Stepwise redesign of a minibinder against a DUF4142 protein

An arginine stands out on a helix of the target, a bacterial DUF4142 domain-containing protein, with an aspartate one turn before it and a glutamate directly after it. The binder is a helical miniprotein of 76 residues.

Target sequence: MNRLALVAALLAVGCGGGKAARPDGASDQAPSWLSEGTGAIRGEGGRRLQGVGVASGVSDPKARRRQADGAAREQLQSAVDALARALAKAGESPQDGEAVRAIARKAAVQEGAIRDHWVTPDGDERALSVIEFDAFKRALQSVDGDERVRREMFSNLDRAFDQVAAASR

Starting binder: GVEDLARLSPEELRERVEEDPEAHVEEARELYRAAEERGDAELRRAFLAYVAAYKEYLDDNDIDHDDDAVYRLAAQ

Modelled complex:
């Protein structure tokens, strides 16, 4: 009975989950990225940059998902820009800021991916776009850009990421 | 120009994609490059809208696609 009651409770939450009272990660089934939000994340799966996009008031499910995905990529861009600013500040040549930003954005295009979606019962959709830290670090070795700048970014990346992740609180 | 593309509605973008799906990847690339060069948020939003119109075209024609691959193809 206890184990069946647990299963029944989860199914009952699913059946009664039509309410969006806690869409931002308060429910037992809400994924953690909803409450983590856009930014540099140090989570159970490792370090990552992420962007969370929202689409509201769109009735067509495919259009809603496309809109949420676009918003997620825009949010991811914001997280990437914050990391690029930290990388530029960590470097020895602060005038390299534009080159650092351009390289970081190219790495983000290469490695960024839509990873998940979450739809409330009332039809608001959230999308998650992610760049894994190790993928971003590897991309710095290959994307187009000044090799000296890329090497400097690579050597500072751990520290810059940790600074951005700490500041996001 | 890119400014003219940025004024198109989602419906108009969808119609442009329908007329010549391969040629309109280059228009999306022009938007992407202009948005990056100018740091223009409006042009970046227009770029994302165009990518969405292209994905809608693929969905409407039951063409399987990797959403990330579509984005990467255009973001060049």
């Amino acid at each position: 009975m206890n184990r069946l009651a647990l299963v029944a409770a989860l199914l009952a939450v699913g059946c009664g989950g039509g309410k969006a009272a806690r869409p931002d990660g308060a429910s037992d089934q809400a994924p953690s990225w909803l409450s983590e939000g856009t930014g540099a994340i140090r989570g159970e799966g490792g370090r990552r940059l992420q962007g969370v996009g929202v689409a509201s008031g769109v009735s067509d499910p495919k259009a809603r998902r496309r809109q949420a995905d676009g918003a997620a990529r825009e949010q991811l861009q914001s997280a990437v820009d914050a990391l690029a600013r930290a990388l530029a500040k960590a470097g020895e040549s602060p005038q390299d800021g534009e080159a650092v930003r351009a390289i970081a954005r190219k790495a983000a295009v290469q490695e960024g991916a839509i990873r998940d979606h979450w739809v409330t019962p009332d039809g608001d959709e959230r999308a998650l776009s992610v760049i894994e830290f190790d993928a971003f670090k590897r991309a710095l070795q290959s994307v187009d850009g000044d090799e000296r700048v890329r090497r400097e970014m690579f050597s500072n990346l751990d520290r810059a990421f940790d600074q951005v992740a700490a500041a996001s609180r | 120009g890119v400014e003219d593309l940025a004024r198109l509605s989602p419906e108009e973008l969808r119609e442009r994609v329908e007329e010549d799906p391969e040629a309109h990847v280059e228009e999306a690339r022009e938007l992407y490059r202009a948005a990056e060069e100018r740091g223009d948020a409006e042009l970046r939003r227009a770029f994302l809208a165009y990518v969405a119109a292209y994905k809608e075209y693929l969905d409407d024609n039951d063409i399987d696609h990797d959403d990330d691959a579509v984005y990467r193809l255009a973001a060049q």

All structures and binding outcomes here are computed predictions, and none comes from an assay. Each step makes one or two swaps in the parent sequence, meaning the best design so far, and is judged against it. Target residues are always marked as such, so the arginine above is target R73. Unmarked residues belong to the binder.

Step 1. As for R44S+R72Y, the binder ends up with weaker predicted binding. The swaps remove arginines from helices 4 and 5. Neither the starting binder nor this variant can be placed reliably on the target, so there are no contacts to explain the loss. The start remains the parent sequence.

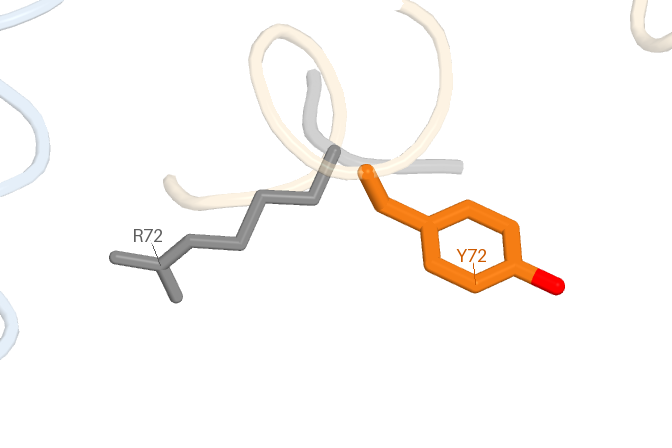
R72Y, with the old binder laid onto the new pose, the old side chain gray and the new one orange; target residues, blue in close-ups, are too distant to appear. The close-ups each come from a single predicted structure, whose polar contacts are dashed; the text counts only contacts that most of the models share.

Step 2. Logged R45T+K55E. Predicted affinity for the target: greatly improved. The binder now settles into a defined pose. Both swaps lie in helix 4, where T45 makes no lasting contact, while E55 rests against target R66 and forms a salt bridge with target R73. Replacing a positive charge with a negative one beside these arginines plausibly turns repulsion into attraction, although the share due to each swap is unknown. Both are carried forward.

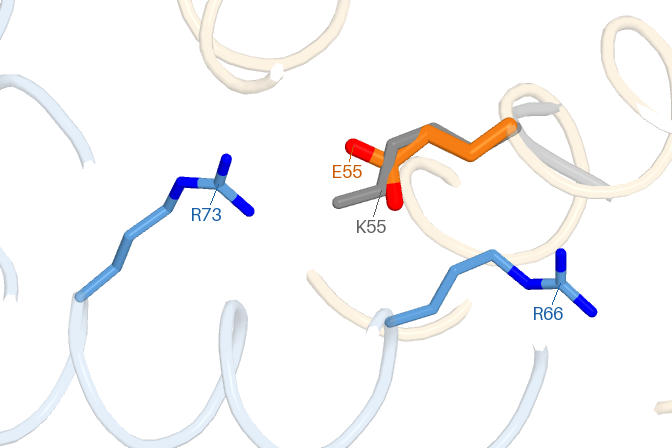
K55E with target R66 and R73, the old binder laid onto the new pose.

Step 3. Introduced into the binder, D20W lowers the computed affinity. This loop position has no stable contact with the target as either aspartate or tryptophan, so the contacts leave the decline unexplained. D20 stays.

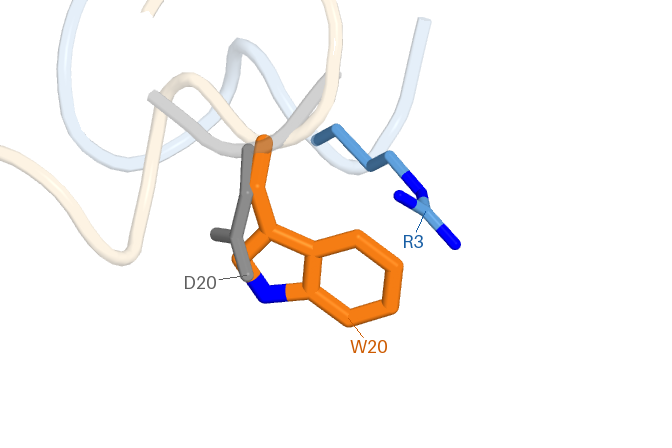
D20W, shown with target R3.

Step 4. Assessed R44M+I63V; the binder is predicted to underperform the parent sequence. R44 in helix 4 lies against target E74 and Q77 and pairs with the glutamate's charge, whereas neutral M44 only grazes target Q77. Loop position 63 has no steady partner before or after. The pose shifts: Y32 meets target V109 and L48 meets target R73, but E36 loses its salt bridge to target R105. The lost charge pairs may outweigh the new packing, though neither swap is tested alone. Both are dropped.

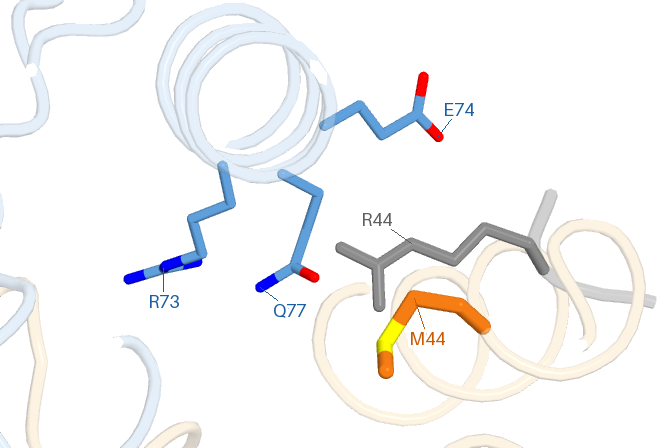
R44M, shown with target R73, E74 and Q77.

Step 5. With Y71W installed, the design is expected to be an inferior binder. Tyrosine and tryptophan at this helix 5 position both sit against target R73 and V109, so the larger ring finds no new partner. Meanwhile R44 comes close to target R101 and R105, and repulsion among these positive charges may contribute to the loss. Y71 is retained.

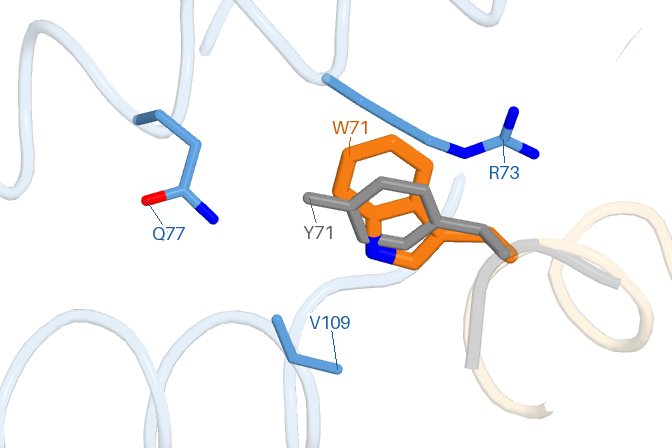
Y71W, shown with target R73, Q77 and V109.

Step 6. Change: H65V. Predicted verdict: strongly destabilizing for binding. H65 is a loop residue with no persistent target contact, and valine merely brushes target M1. The binder moves, and E55 no longer rests on target R66. D67 also leaves the like charge of target D69, but any relief is evidently too small to compensate. The swap is discarded.

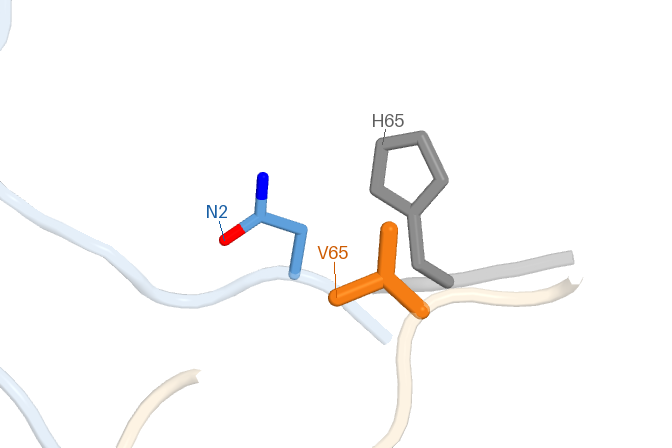
H65V with target N2, the old binder laid onto the new pose.

Step 7. As for H65N, modelled binding ends up far worse. The variant has no reliable placement on the target. Since both a hydrophobic and a polar replacement fare badly, histidine may help shape the loop leading into helix 5, a role that target contacts alone cannot establish. H65 stays.

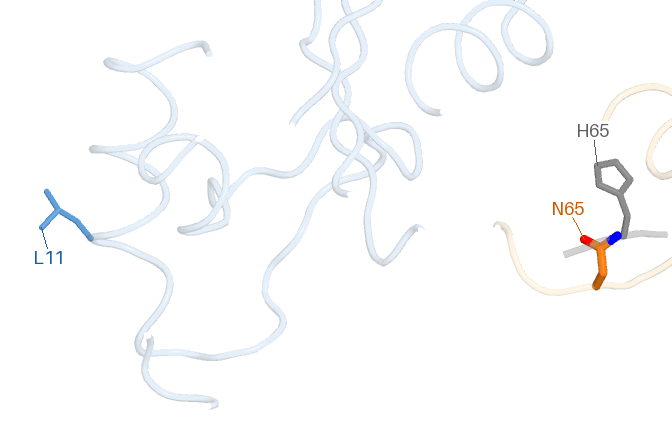
H65N, shown with target L11.

Step 8. Logged R72A. Computed affinity: much worsened. From helix 5, R72 hydrogen-bonds to the backbone of target V109 and G112. Alanine has neither the reach nor the side-chain donors to do this, and it holds no contact. Y32 gains packing against target V109, which apparently cannot replace those bonds. The parent sequence keeps R72.

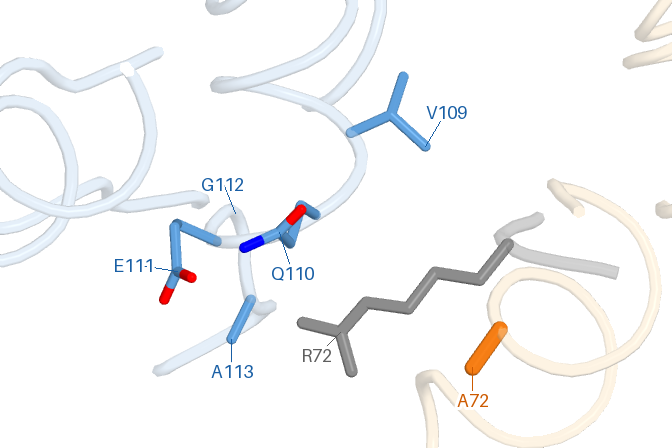
R72A, shown with target V109 through A113.

Step 9. Introduced into the binder, D68F severely compromises predicted affinity. D68 in helix 5 forms a salt bridge with target R73, nestles against target A113 and hydrogen-bonds to the backbone of target I114. Phenylalanine is bulkier and can supply neither polar interaction, a likely reason why the pose becomes uncertain. The swap is rejected.

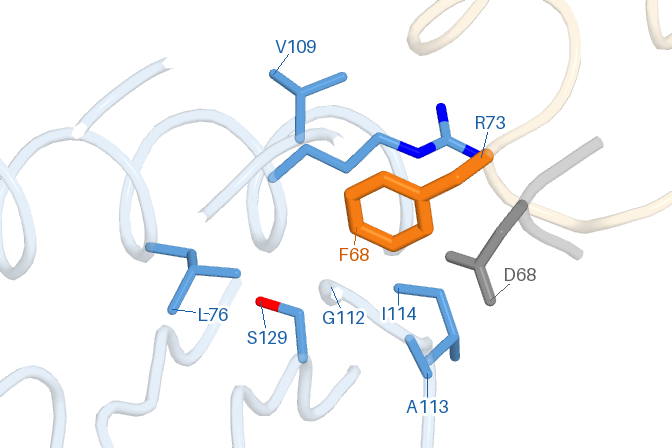
D68F among target residues including R73, A113 and I114.

Step 10. Assessed E56W; the binder outperforms the parent sequence in the prediction. Both side chains lean on target R66 from helix 4, but the indole offers a broad aromatic face, which may suit the flat charged end of arginine better. Elsewhere, R72 gains packing on target V109 and a hydrogen bond to the backbone of target Q110, while D59 loses touch with target K62. Part of the benefit may therefore be indirect. W56 joins T45 and E55 in the parent sequence.

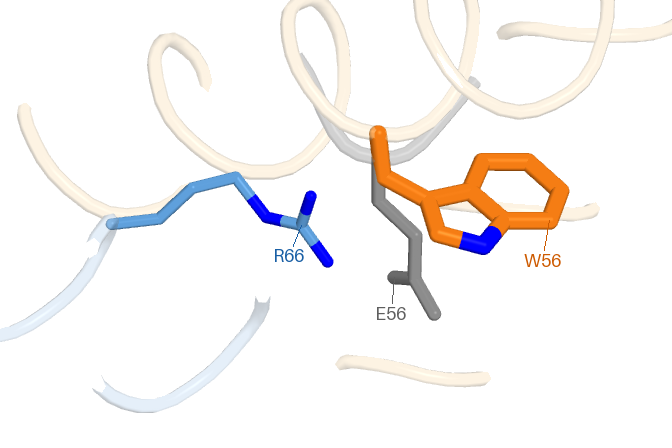
E56W, shown with target R66.

Step 11. With E36Y+R44N installed, the design is predicted to be a far inferior binder. E36 in helix 3 packs against and salt-bridges target R105, and R44 does the same with target E74. With neutral residues at both positions, no dependable pose emerges. Loss of the complementary charges is a reasonable explanation, but the cost cannot be divided between the swaps. Neither is kept.

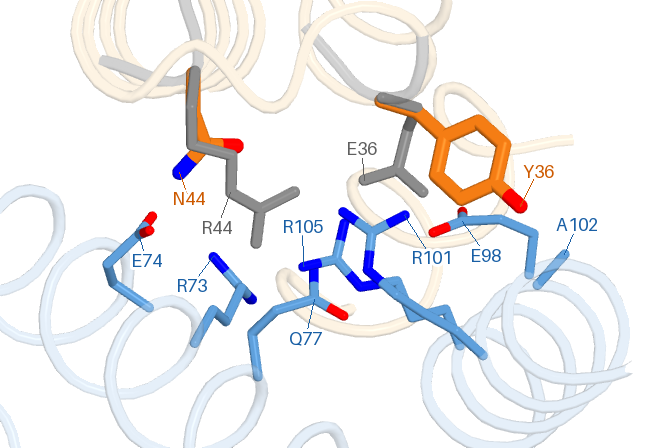
E36Y+R44N laid onto the earlier design's pose, with target residues including E74, Q77 and R105.

Step 12. Change: E55K. Computed verdict: strongly destabilizing for binding. E55 lies against target R66 in the parent sequence, and restoring the original lysine leaves the binder without a settled pose. T45 is still present, so this reversal supports E55 as an important part of the gain in step 2. Lysine is probably repelled by target R66 and R73. E55 stays.

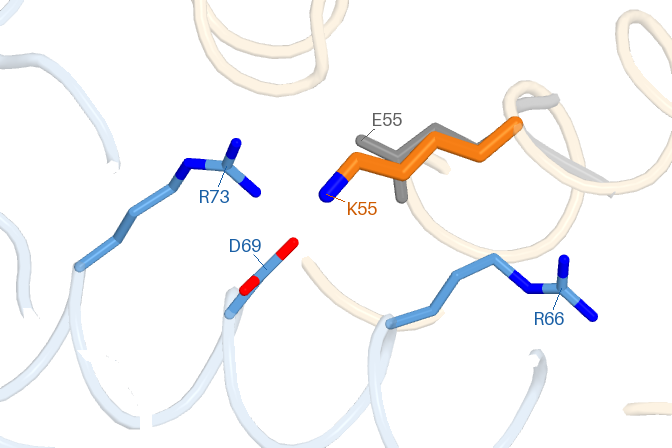
E55K laid onto the earlier design's pose, with target R66, D69 and R73.

Step 13. As for A52F, the binder is expected to bind much more weakly. A52 in helix 4 makes only glancing contact with target R66, and with phenylalanine there the complex cannot be modelled with confidence. Light contact need not mean spare room, and the ring may simply be too large where the helices approach each other. Alanine is retained.

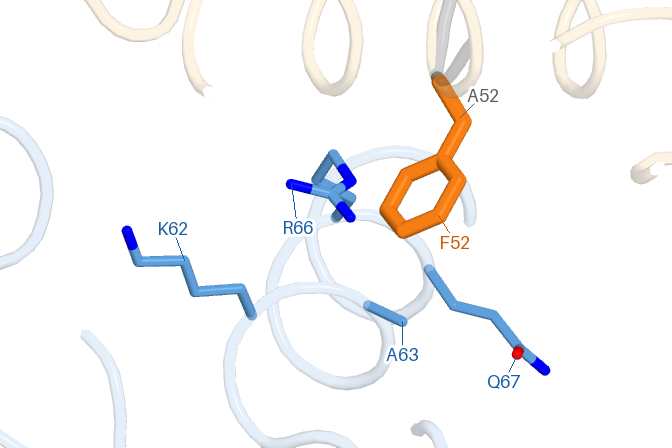
A52F laid onto the earlier design's pose, with target K62, A63, R66 and Q67.

Step 14. Logged L48F+D59S. Predicted affinity: sharply reduced. In helix 4, F48 keeps the leucine's contacts with target G70 and E74 and adds target R73, but S59 only skims target R66, where D59 makes a salt bridge. W56 comes away from target R66, D67 leaves target I114, and R44 nears the like charge of target R105. R72 does gain packing on target Q110. A loosened hold around target R66 may drive the decline, though either swap could be responsible. Both are dropped.

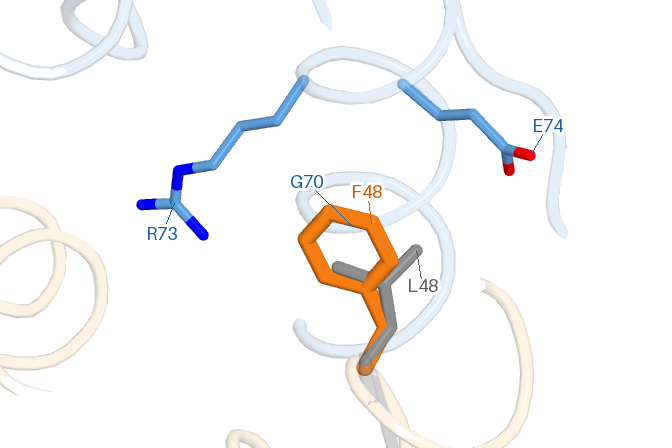
L48F with target G70, R73 and E74, the old binder laid onto the new pose.

Step 15. Introduced into the binder, D68M gives a far lower modelled affinity. The pose again becomes unresolved. Methionine is more flexible than the phenylalanine of step 9, yet it too cannot pair with the charge of target R73 or replace the hydrogen bond to target I114. Together the variants suggest that the carboxylate matters here, beyond simple fit. D68 stays.

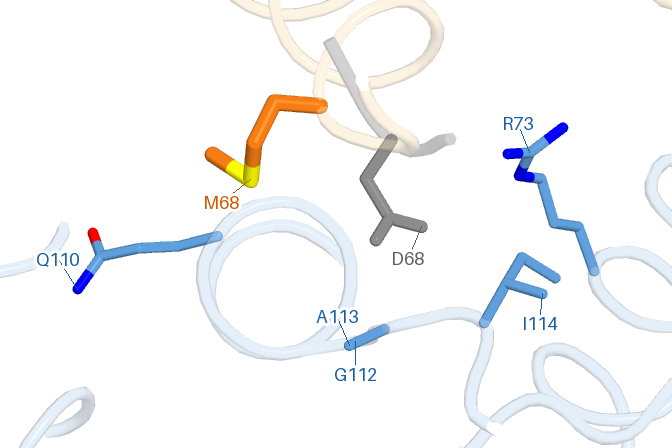
D68M laid onto the earlier design's pose, with target residues including R73, A113 and I114.

Step 16. Assessed W56D; the binder is predicted to fall far short of the parent sequence. Aspartate trades the tryptophan's packing for a salt bridge with target R66, and E55 gains a salt bridge and a backbone hydrogen bond to the same arginine. These gains look favorable and do not explain the result. Tryptophan also beats glutamate here, which suggests that position 56 benefits more from broad packing than from negative charge. W56 is kept.

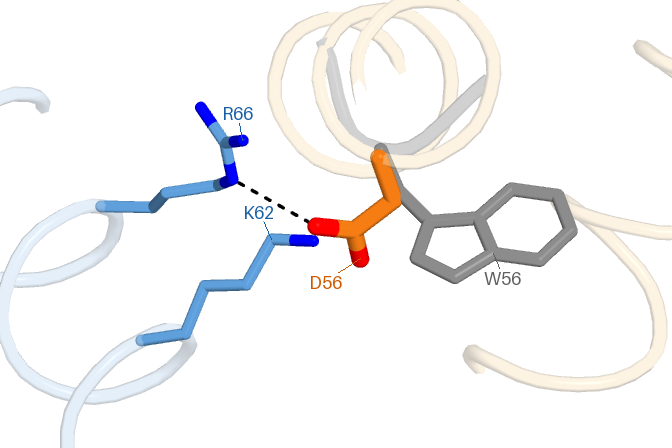
W56D with target K62 and R66, the old binder laid onto the new pose.

Step 17. With L48D installed, the design is expected to be a superior binder. The leucine's packing on target G70 and E74 gives way to an aspartate near the like charge of target E74. R44 loses its salt bridge to that glutamate, and R14 in helix 2 approaches the positive target R66. These changes look unfavorable, so the contacts do not account for the improvement. D48 is carried forward.

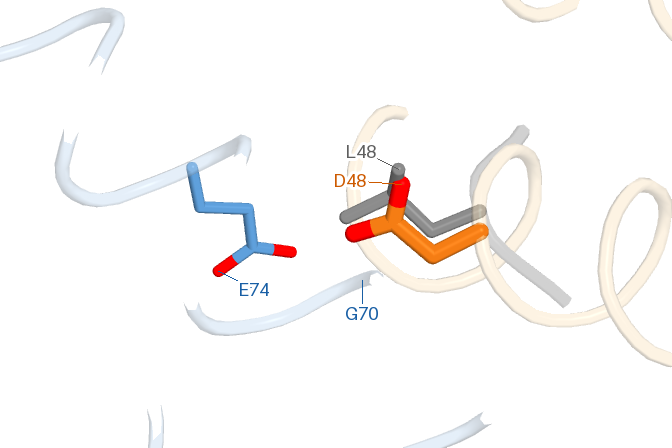
L48D, shown with target G70 and E74.

The best design overall carries R45T+L48D+K55E+E56W. It has a confidently modelled interface and is predicted to bind far better than the start.

Final binder: GVEDLARLSPEELRERVEEDPEAHVEEARELYRAAEERGDAELRTAFDAYVAAYEWYLDDNDIDHDDDAVYRLAAQ

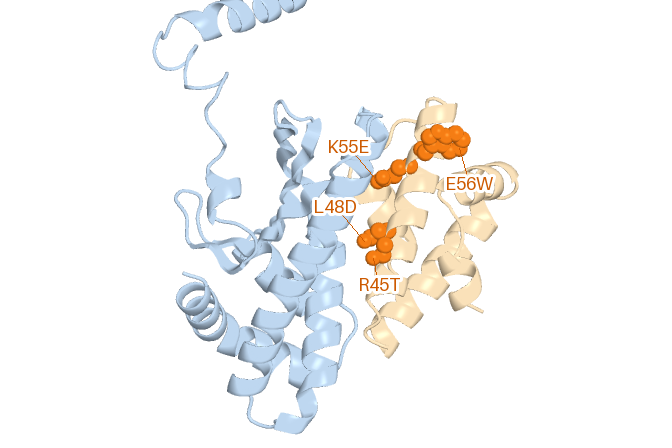
The whole final complex, with the target pale blue, the binder pale orange and side chains that differ from the start as orange spheres.

Against this arginine-rich site, the predictions favor well-placed acids supported by aromatic packing. In helix 5, they favor aspartate at 68 to engage target R73 and the backbone of target I114, tyrosine at 71 against target R73 and V109, and arginine at 72 to reach the backbone of target V109, Q110 and G112.

In helix 4, they favor a small residue at 52, glutamate at 55 and tryptophan at 56, although the last two are supported by their swaps and do not appear among the final pose's contacts. Aspartate is preferred to leucine at 48, for reasons that remain unclear. D59 pairs with target R66, E36 pairs with target R105, and R44 meets target E74 and Q77. These seem worth keeping, with the caution that each is changed only alongside another swap.

The predictions disfavor lysine at 55, bulk at 52, an acid at 56, hydrophobic residues at 68, a larger ring at 71 and truncation at 72. They also favor leaving H65 in place, even though it has no lasting contact with the target.